Substitutions in a minibinder against a Paeniglutamicibacter SRPBCC domain-containing protein

A tyrosine on a helix of the target, an SRPBCC domain-containing protein from Paeniglutamicibacter, lies where the first and third helices of a 72-residue minibinder meet its surface. The site also includes an aromatic pocket, a nonpolar patch of proline and valine, and several acidic residues. All structures and effects on binding described here are computed, and none has been measured.

Target sequence: MIKAHGSLESTADGVRIAIERHTEFDPEDIWEAFTTAAGLAGWVGVLRGSREGGDLSFSMVEDGQESPPEPVQILRCRAPHELAFNTVSEHDTWNLGLEVSGTPGAGKIRFTQDLGPGQDPCSIGPGWEYYLERAIVHLRGGDVATVEWDRYYPALVPVYTPAAG

Starting binder sequence: MSLYEKMAFLAIAGVKYLEEGGSPEEIKELKKDMREVFKEVEEYLKKNKKGDIFFKEDFKYLKKLYKKLEKL

Structure prediction before any mutation:
């Protein structure tokens, strides 16, 4: 039984998925794993282009299959601590955030998605829990293929389903 | 109810029946509901070409679960 690391938060504009991981890794190693092409390729997908070139794009990968590339817009970057960015598809924009803090050997990850219209947390929340575990395994030097989708879905759906009251 | 929610609730019910059992009538009705959702999801993907990786993985999972229920 997988225990969730995140939850839903209310914001002034709606609902946010927020997932926090307390790790044994240095904050600088975490930052590199989340913000470089080489790092991301180890656990989540393929980053292409550059911010300077104005052609930054990202494709998530599952089972060796690359999703269609989506333009990436960096909204704020304060290395090595804070990144706010979005990914833009034909019909959707995902607003994502990364905060890295802590001390050497005790880095902390806070990963967020501010949910827009049509973005359902009951699927997206378990999905990010899955990928963030892959990030932890990658940072540990392990095999990310050992992290299985069906340990997170549908088990974590109730955590990421707003209460009816 | 969104297609995300429809798939999620059917997945929860299917897992419950695989772990705890269900009557033949209950399992038959669940599989019927799953087939209806499969048609909705397939039509949505055909029409929109949209579907994030999580949505597609949810659909893949639900189809796998349906096959397991057929063996009961």
């Amino acid at each position: 039984m997988i225990k969730a690391h995140g939850s839903l938060e209310s914001t002034a504009d709606g609902v946010r998925i927020a997932i926090e991981r307390h790790t044994e890794f240095d904050p600088e190693d975490i930052w590199e794993a989340f913000t470089t092409a080489a790092g991301l390729a180890g656990w989540v997908g393929v980053l292409r282009g550059s911010r300077e070139g104005g052609d930054l794009s990202f494709s998530m990968v599952e089972d060796g299959q690359e999703s269609p590339p989506e333009p990436v817009q960096i909204l704020r970057c304060r290395a090595p601590h804070e990144l706010a960015f979005n990914t833009v598809s034909e019909h959707d924009t995902w607003n994502l955030g990364l905060e890295v803090s802590g001390t050497p050997g005790a880095g902390k990850i806070r990963f967020t998605q501010d949910l827009g219209p049509g973005q359902d947390p009951c699927s997206i929340g378990p999905g990010w829990e899955y990928y963030l575990e892959r990030a932890i395994v990658h940072l540990r030097g392990g095999d990310v293929a050992t992290v299985e989708w069906d340990r997170y879905y549908p088990a974590l759906v109730p955590v990421y389903t707003p209460a009816a009251g | 109810m969104s297609l995300y929610e429809k798939m999620a609730f059917l997945a929860i019910a299917g897992v419950k029946y695989l772990e705890e059992g269900g009557s033949p009538e209950e399992i038959k009705e669940l599989k019927k509901d799953m087939r209806e959702v499969f048609k909705e999801v397939e039509e949505y993907l055909k029409k929109n070409k949209k579907g994030d990786i999580f949505f597609k993985e949810d659909f893949k999972y639900l189809k796998k679960l349906y096959k397991k229920l057929e063996k009961l």

The tyrosine is target Y153. Substitutions are always in the binder, and each mutant is compared with the parent sequence, the best design up to that point.

(1) A8V/V15G/Y61S alters both contacting helices. A8 lies against target Y153 and V157, with a backbone hydrogen bond to Y153; V15 touches target P154, and Y61 touches target D150, Y153 and P154. The mutant is predicted to bind far more weakly. It cannot be placed reliably on the target, so no contacts are available to explain the loss.

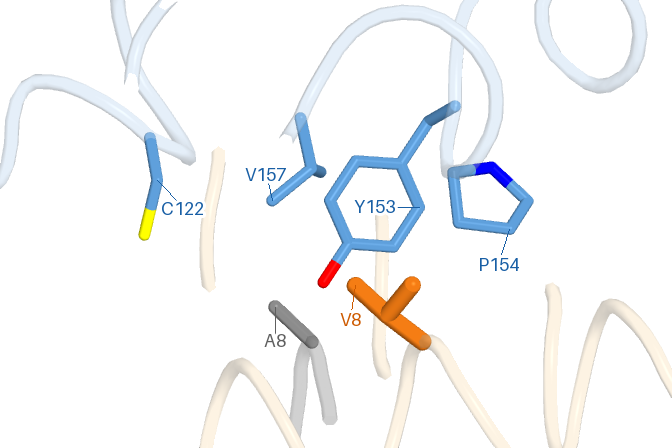
A8V is shown with the old side chain in gray, the new one in orange, and target C122, Y153, P154 and V157 in blue. Dashes in these pictures mark polar contacts in a single prediction; the description keeps to bonds found in a majority of the models.

(2) In S2K/D58G/Y61W, Y61 changes along with S2, which hydrogen-bonds to target D120, and D58, which hydrogen-bonds to target S123 and touches Y153. The combination is predicted to impair binding severely. K2 has no stable partner and G58 only grazes the target, while W61 keeps the tyrosine's contacts. Glycine may destabilize helix 3, or the larger ring may shift the binder, since A8 also loses its hold on target Y153.

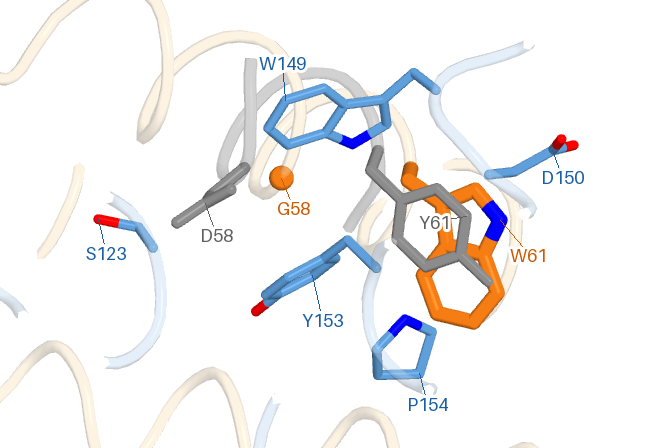
Y61W and D58G are shown with target S123, W149, D150, Y153 and P154.

(3) Y4A/D52L/F54L replaces Y4, which rests on target D120 and S123; D52, which touches target W94; and F54, which occupies the pocket of target M60, W94, I124, G127, W128, Y131 and W149. Much weaker binding is predicted. A4 retains only target D120, L52 disengages, and L54 reaches only target W94, G127 and W149. Leucine probably underfills the pocket, although its effect is not isolated.

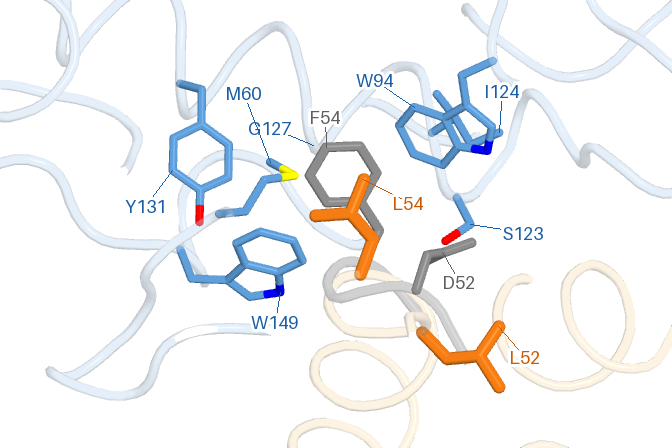
F54L and D52L appear with target residues including M60, W94, G127 and W149.

(4) G51K/E57M/D58A changes G51, which has no stable contact, and two acidic residues. E57 touches target E62 and W149 and lies near target D63, while D58 engages target S123 and Y153. The mutant is predicted to bind more tightly and becomes the parent sequence. M57 lies against target E62, Y130 and W149, A58 keeps target Y153 without the hydrogen bond to S123, and K51 stays free. Relief of charge repulsion and added nonpolar contact are plausible causes.

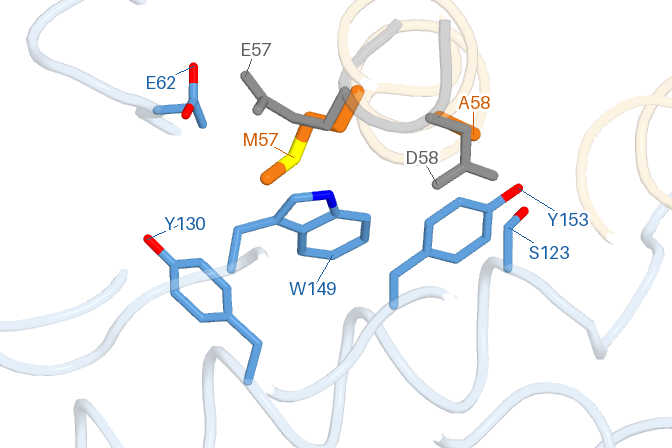
E57M and D58A are shown with target E62, S123, Y130, W149 and Y153.

(5) M7Y/A8W/F54N affects M7, which grazes target Y153; A8, beside target Y153 and V157; and F54 in the pocket. These substitutions are predicted to impair binding greatly. No reliable bound arrangement emerges. A small polar amide may suit the aromatic pocket poorly, and tryptophan may be too large for position 8.

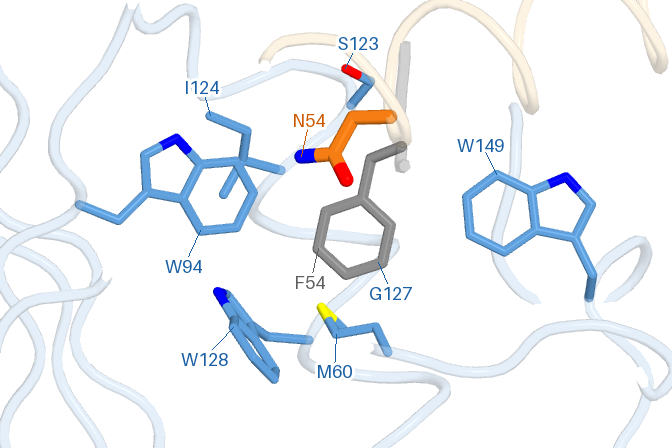
F54N, laid onto the parent's pose, is shown with target residues including M60, W94, W128 and W149.

(6) K51V/D52I/Y61L replaces the unengaged K51, D52 on target W94, and Y61, which now spans target W149, D150, Y153 and P154. The mutant is predicted to bind more weakly. V51 is also unengaged and I52 keeps target W94, but L61 touches only target Y153. Reduced coverage of this target helix may contribute to the loss.

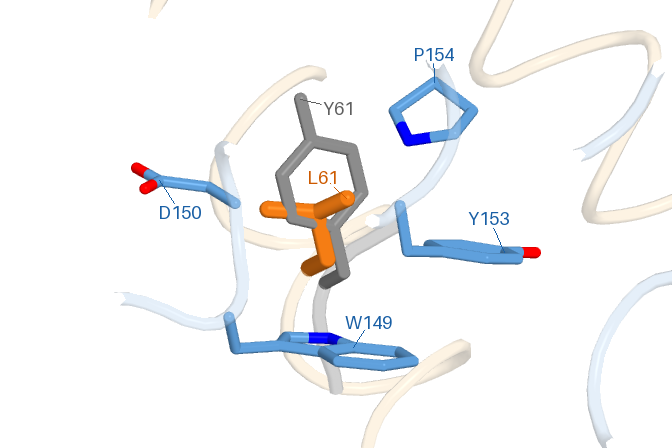
Y61L is shown with target W149, D150, Y153 and P154.

(7) In K49G/M57K/Y61F, Y61 changes together with K49, which brushes target E90 and H91, and M57, which contacts target E62, Y130 and W149. Predicted binding is essentially unchanged, and the parent sequence is kept. G49 has no stable partner, and F61 retains target D150, Y153 and P154. K57 forms a salt bridge with target E62 but leaves Y130, changes that may offset each other.

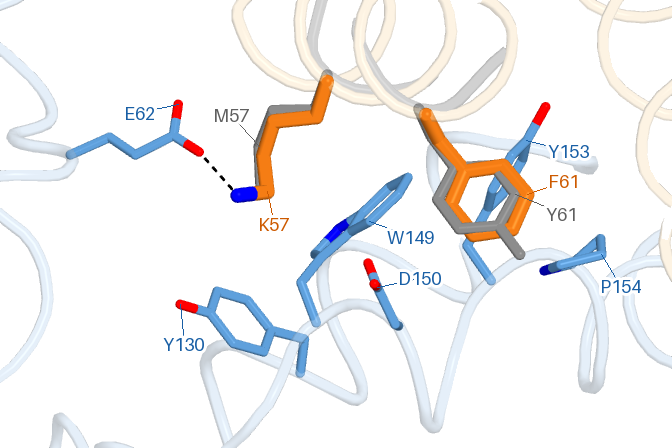
Y61F and M57K appear with target E62, Y130, W149, D150, Y153 and P154.

(8) Y4E/E5R/K49G replaces Y4, which touches target D120; E5, whose negative charge lies near that same aspartate; and the lightly engaged K49. The substitutions are predicted to improve binding and are carried forward. R5 forms a salt bridge with target D120 and touches C122, E4 stays against target D120, and G49 is free. Turning repulsion into attraction at position 5 is a likely contributor, though it is not tested alone.

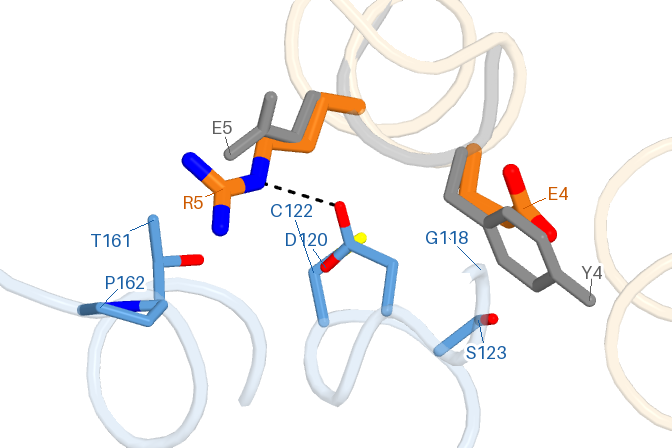
Y4E and E5R are shown with target residues including D120, C122 and S123.

(9) V15I/K51Y/M57E alters V15 on target P154, K51 in glancing contact with target G118, and M57 against target E62, Y130 and W149. Binding is predicted to weaken. I15 keeps the proline contact and Y51 has no stable partner. E57 loses target Y130 and returns a negative charge to the vicinity of target E62, which probably repels it.

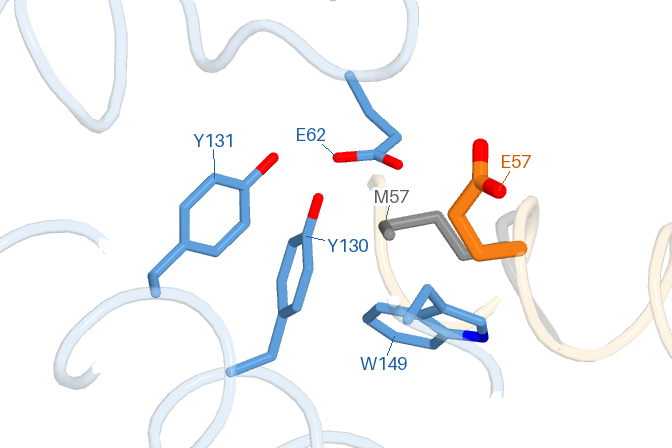
M57E is shown with target E62, Y130, Y131 and W149.

(10) R5H/I53N/Y61K replaces R5, paired with target D120; I53, on target M60; and Y61, along the target helix bearing Y153. The predicted effect is neutral, so the parent sequence stands. H5 hydrogen-bonds to target D120, and N53 still touches target M60. K61 gives up target W149 and P154 but forms a salt bridge with D150, which may compensate for the missing ring.

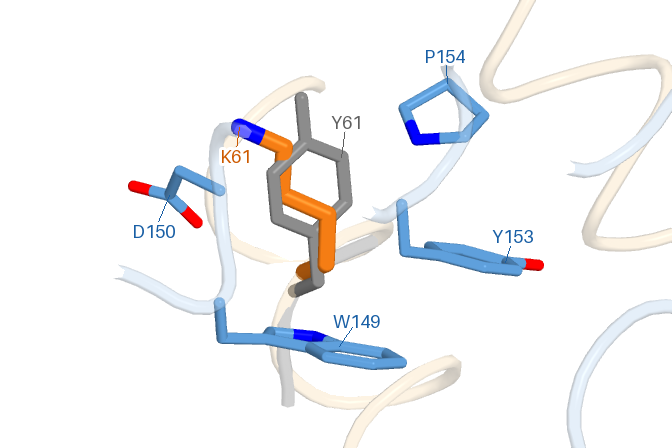
Y61K is shown with target W149, D150, Y153 and P154.

(11) I12V/K50L/Y61F changes I12, which covers target P154, V157 and P158; K50, which touches target P68; and again Y61. The mutant is predicted to bind about as tightly as the parent sequence and is not adopted. V12 loses target P158, L50 keeps target P68, and F61 loses only target W149. Together with mutant 7, this suggests that the hydroxyl of Y61 adds little.

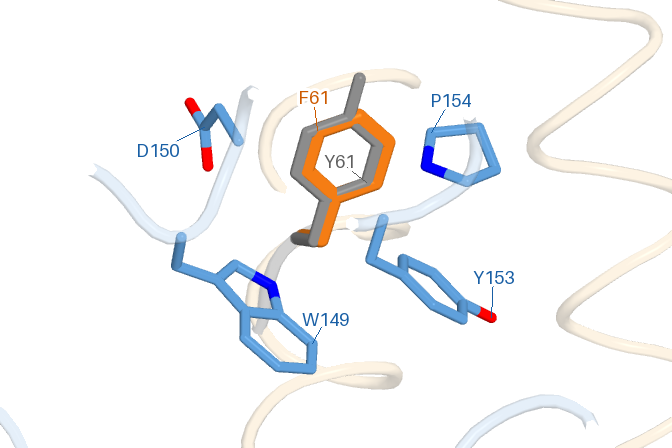
Y61F appears beside target W149, D150, Y153 and P154.

(12) N48L/F54Y/A58F alters N48, which has no stable contact, F54 in the pocket, and A58 against target Y153. This set is predicted to impair binding. L48 grazes target H91, and Y54 hydrogen-bonds to the backbone of target G127 while losing W149. F58 contacts target C122, S123, W149 and Y153. Its bulk may displace helix 1, since A8 and I12 both lose some packing.

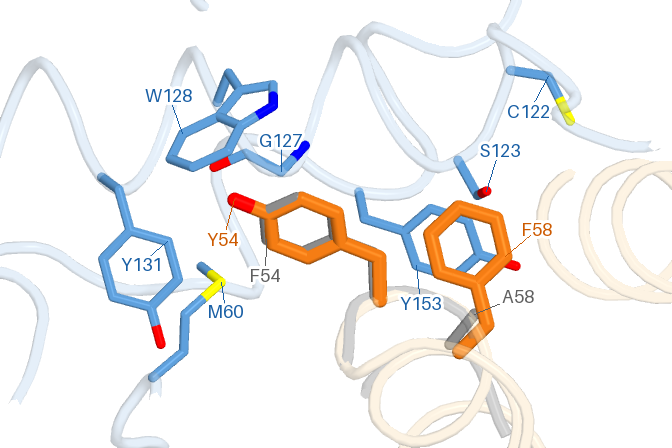
F54Y and A58F are shown with target residues including C122, S123, G127 and Y153.

(13) In M7I/A8G/D52N, the original residues are M7 at the edge of target Y153, A8 on target Y153 and V157, and D52 on target W94. Little change in binding is predicted, and the parent sequence remains. I7 and N52 keep their predecessors' contacts. G8 loses side-chain packing but preserves the backbone hydrogen bond to target Y153, so close approach may matter more here than the methyl group.

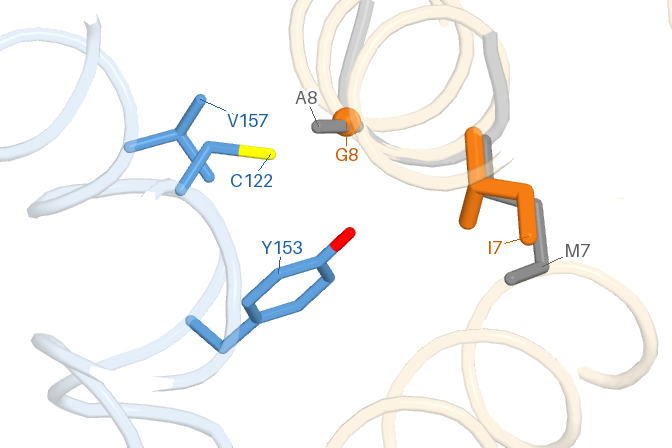
A8G and M7I are shown with target C122, Y153 and V157.

(14) N48S/F54Y/M57W replaces the free N48, the pocket residue F54, and M57 beside target E62, Y130 and W149. Predicted binding stays about level, and the mutant is set aside. S48 remains free. Y54 stays in the pocket without target M60 and W149, while W57 hydrogen-bonds to target E62 and touches Y130, Y131 and W149. Tyrosine thus appears tolerable at position 54, which casts suspicion on A58F in mutant 12, unless W57 masks a cost here.

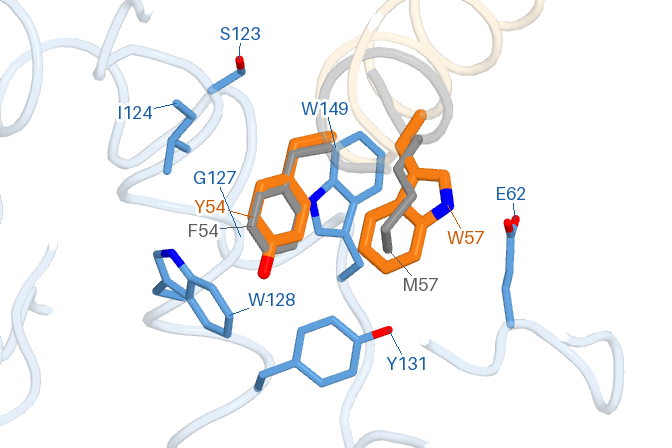
F54Y and M57W appear with target residues including E62, W128, Y131 and W149.

(15) R5L/K50V/M57R changes R5 on target D120 and C122, K50 on target P68, and M57 next to target E62. The substitutions are predicted to leave binding much the same and are not retained. L5 keeps only target C122, and V50 disengages. R57 preserves the methionine's contacts, and both it and binder K56 form salt bridges with target E62, possibly balancing the one lost at target D120.

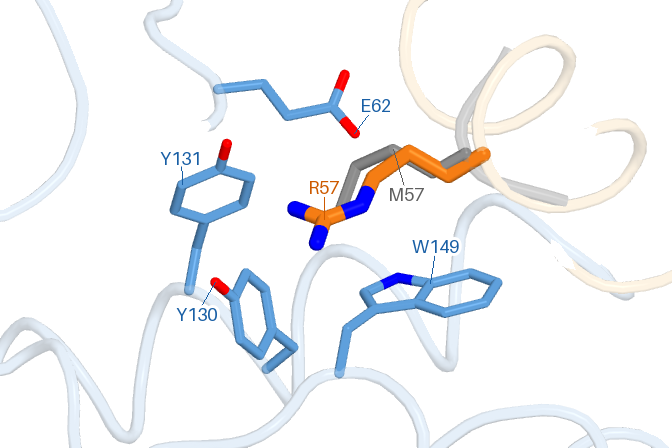
M57R is shown with target E62, Y130, Y131 and W149.

(16) R5N/A8W/M57I replaces R5 at target D120 and C122, A8 at target Y153 and V157, and M57 at target E62, Y130 and W149. The mutant is predicted to bind far more weakly. N5 merely brushes target C122, and I57 loses target Y130. W8 leaves target Y153 for P154, V157 and P158, while binder I12 loses the latter two. The large ring probably disturbs the seating of helix 1, although the other losses may contribute.

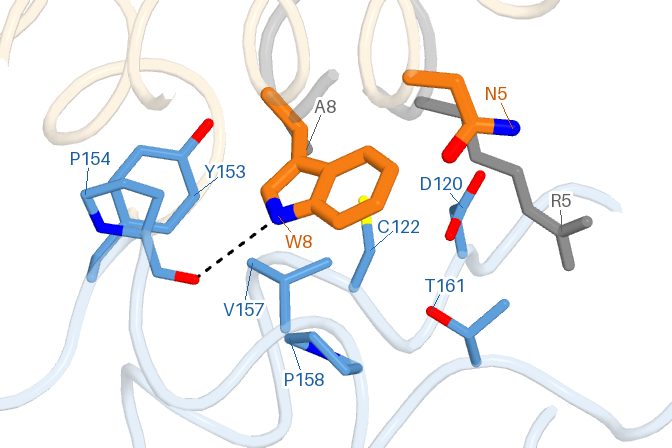
A8W and R5N are shown with target residues including D120, C122, Y153, V157 and P158.

(17) I12V/V15F/D52A alters I12 on target P154, V157 and P158, V15 on target P154, and D52 on target W94. The combination is predicted to impair binding. V12 retains only target V157, F15 stays on target P154, and A52 has no stable contact. Because I12V is tolerated in mutant 11, bulk at position 15 or the lost contact at position 52 seems the likelier cause.

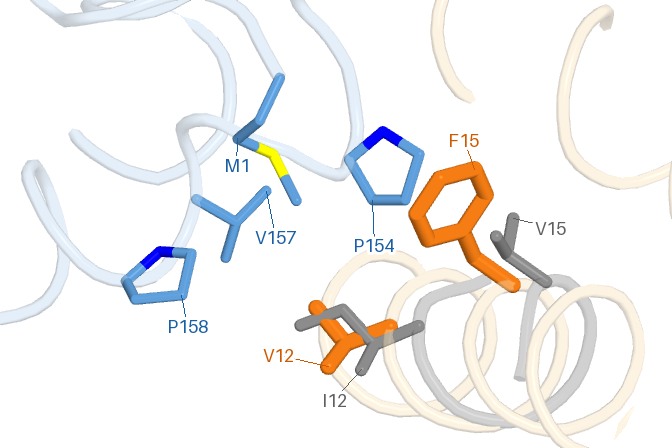
I12V and V15F are shown with target M1, P154, V157 and P158.

The best design overall is mutant 8, which carries Y4E/E5R/K49G/G51K/E57M/D58A and is predicted to bind far more tightly than the starting design, with a confidently modelled interface.

Final binder sequence: MSLERKMAFLAIAGVKYLEEGGSPEEIKELKKDMREVFKEVEEYLKKNGKKDIFFKMAFKYLKKLYKKLEKL

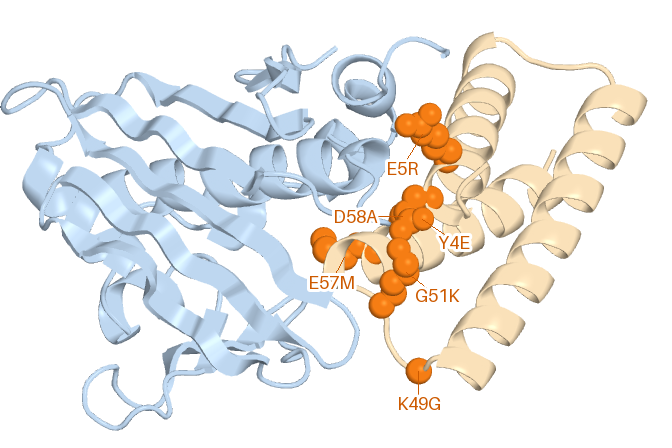
The final complex is shown with the target in pale blue, the binder in pale orange, and side chains that differ from the start as orange spheres.

The predictions favor an aromatic ring at binder position 54, with phenylalanine reaching the most of the pocket around target W94, W128, Y131 and W149. They also favor small residues against target Y153: alanine or glycine at position 8, and alanine at 58. Moderately sized aliphatic side chains at 12 and 15 cover the patch around target P154. Position 61 accepts tyrosine, phenylalanine or lysine, each of which reaches both target D150 and Y153.

Near the target's acidic residues, the favored design has arginine at position 5, facing target D120, and methionine at 57, facing target E62, where lysine, arginine and tryptophan also appear acceptable. The predictions argue against glutamate at 5 or 57, leucine or asparagine at 54, bulky residues at 8, glycine or phenylalanine at 58, and serine or leucine at 61. Every mutant combines several substitutions, so these preferences for individual positions remain inferences.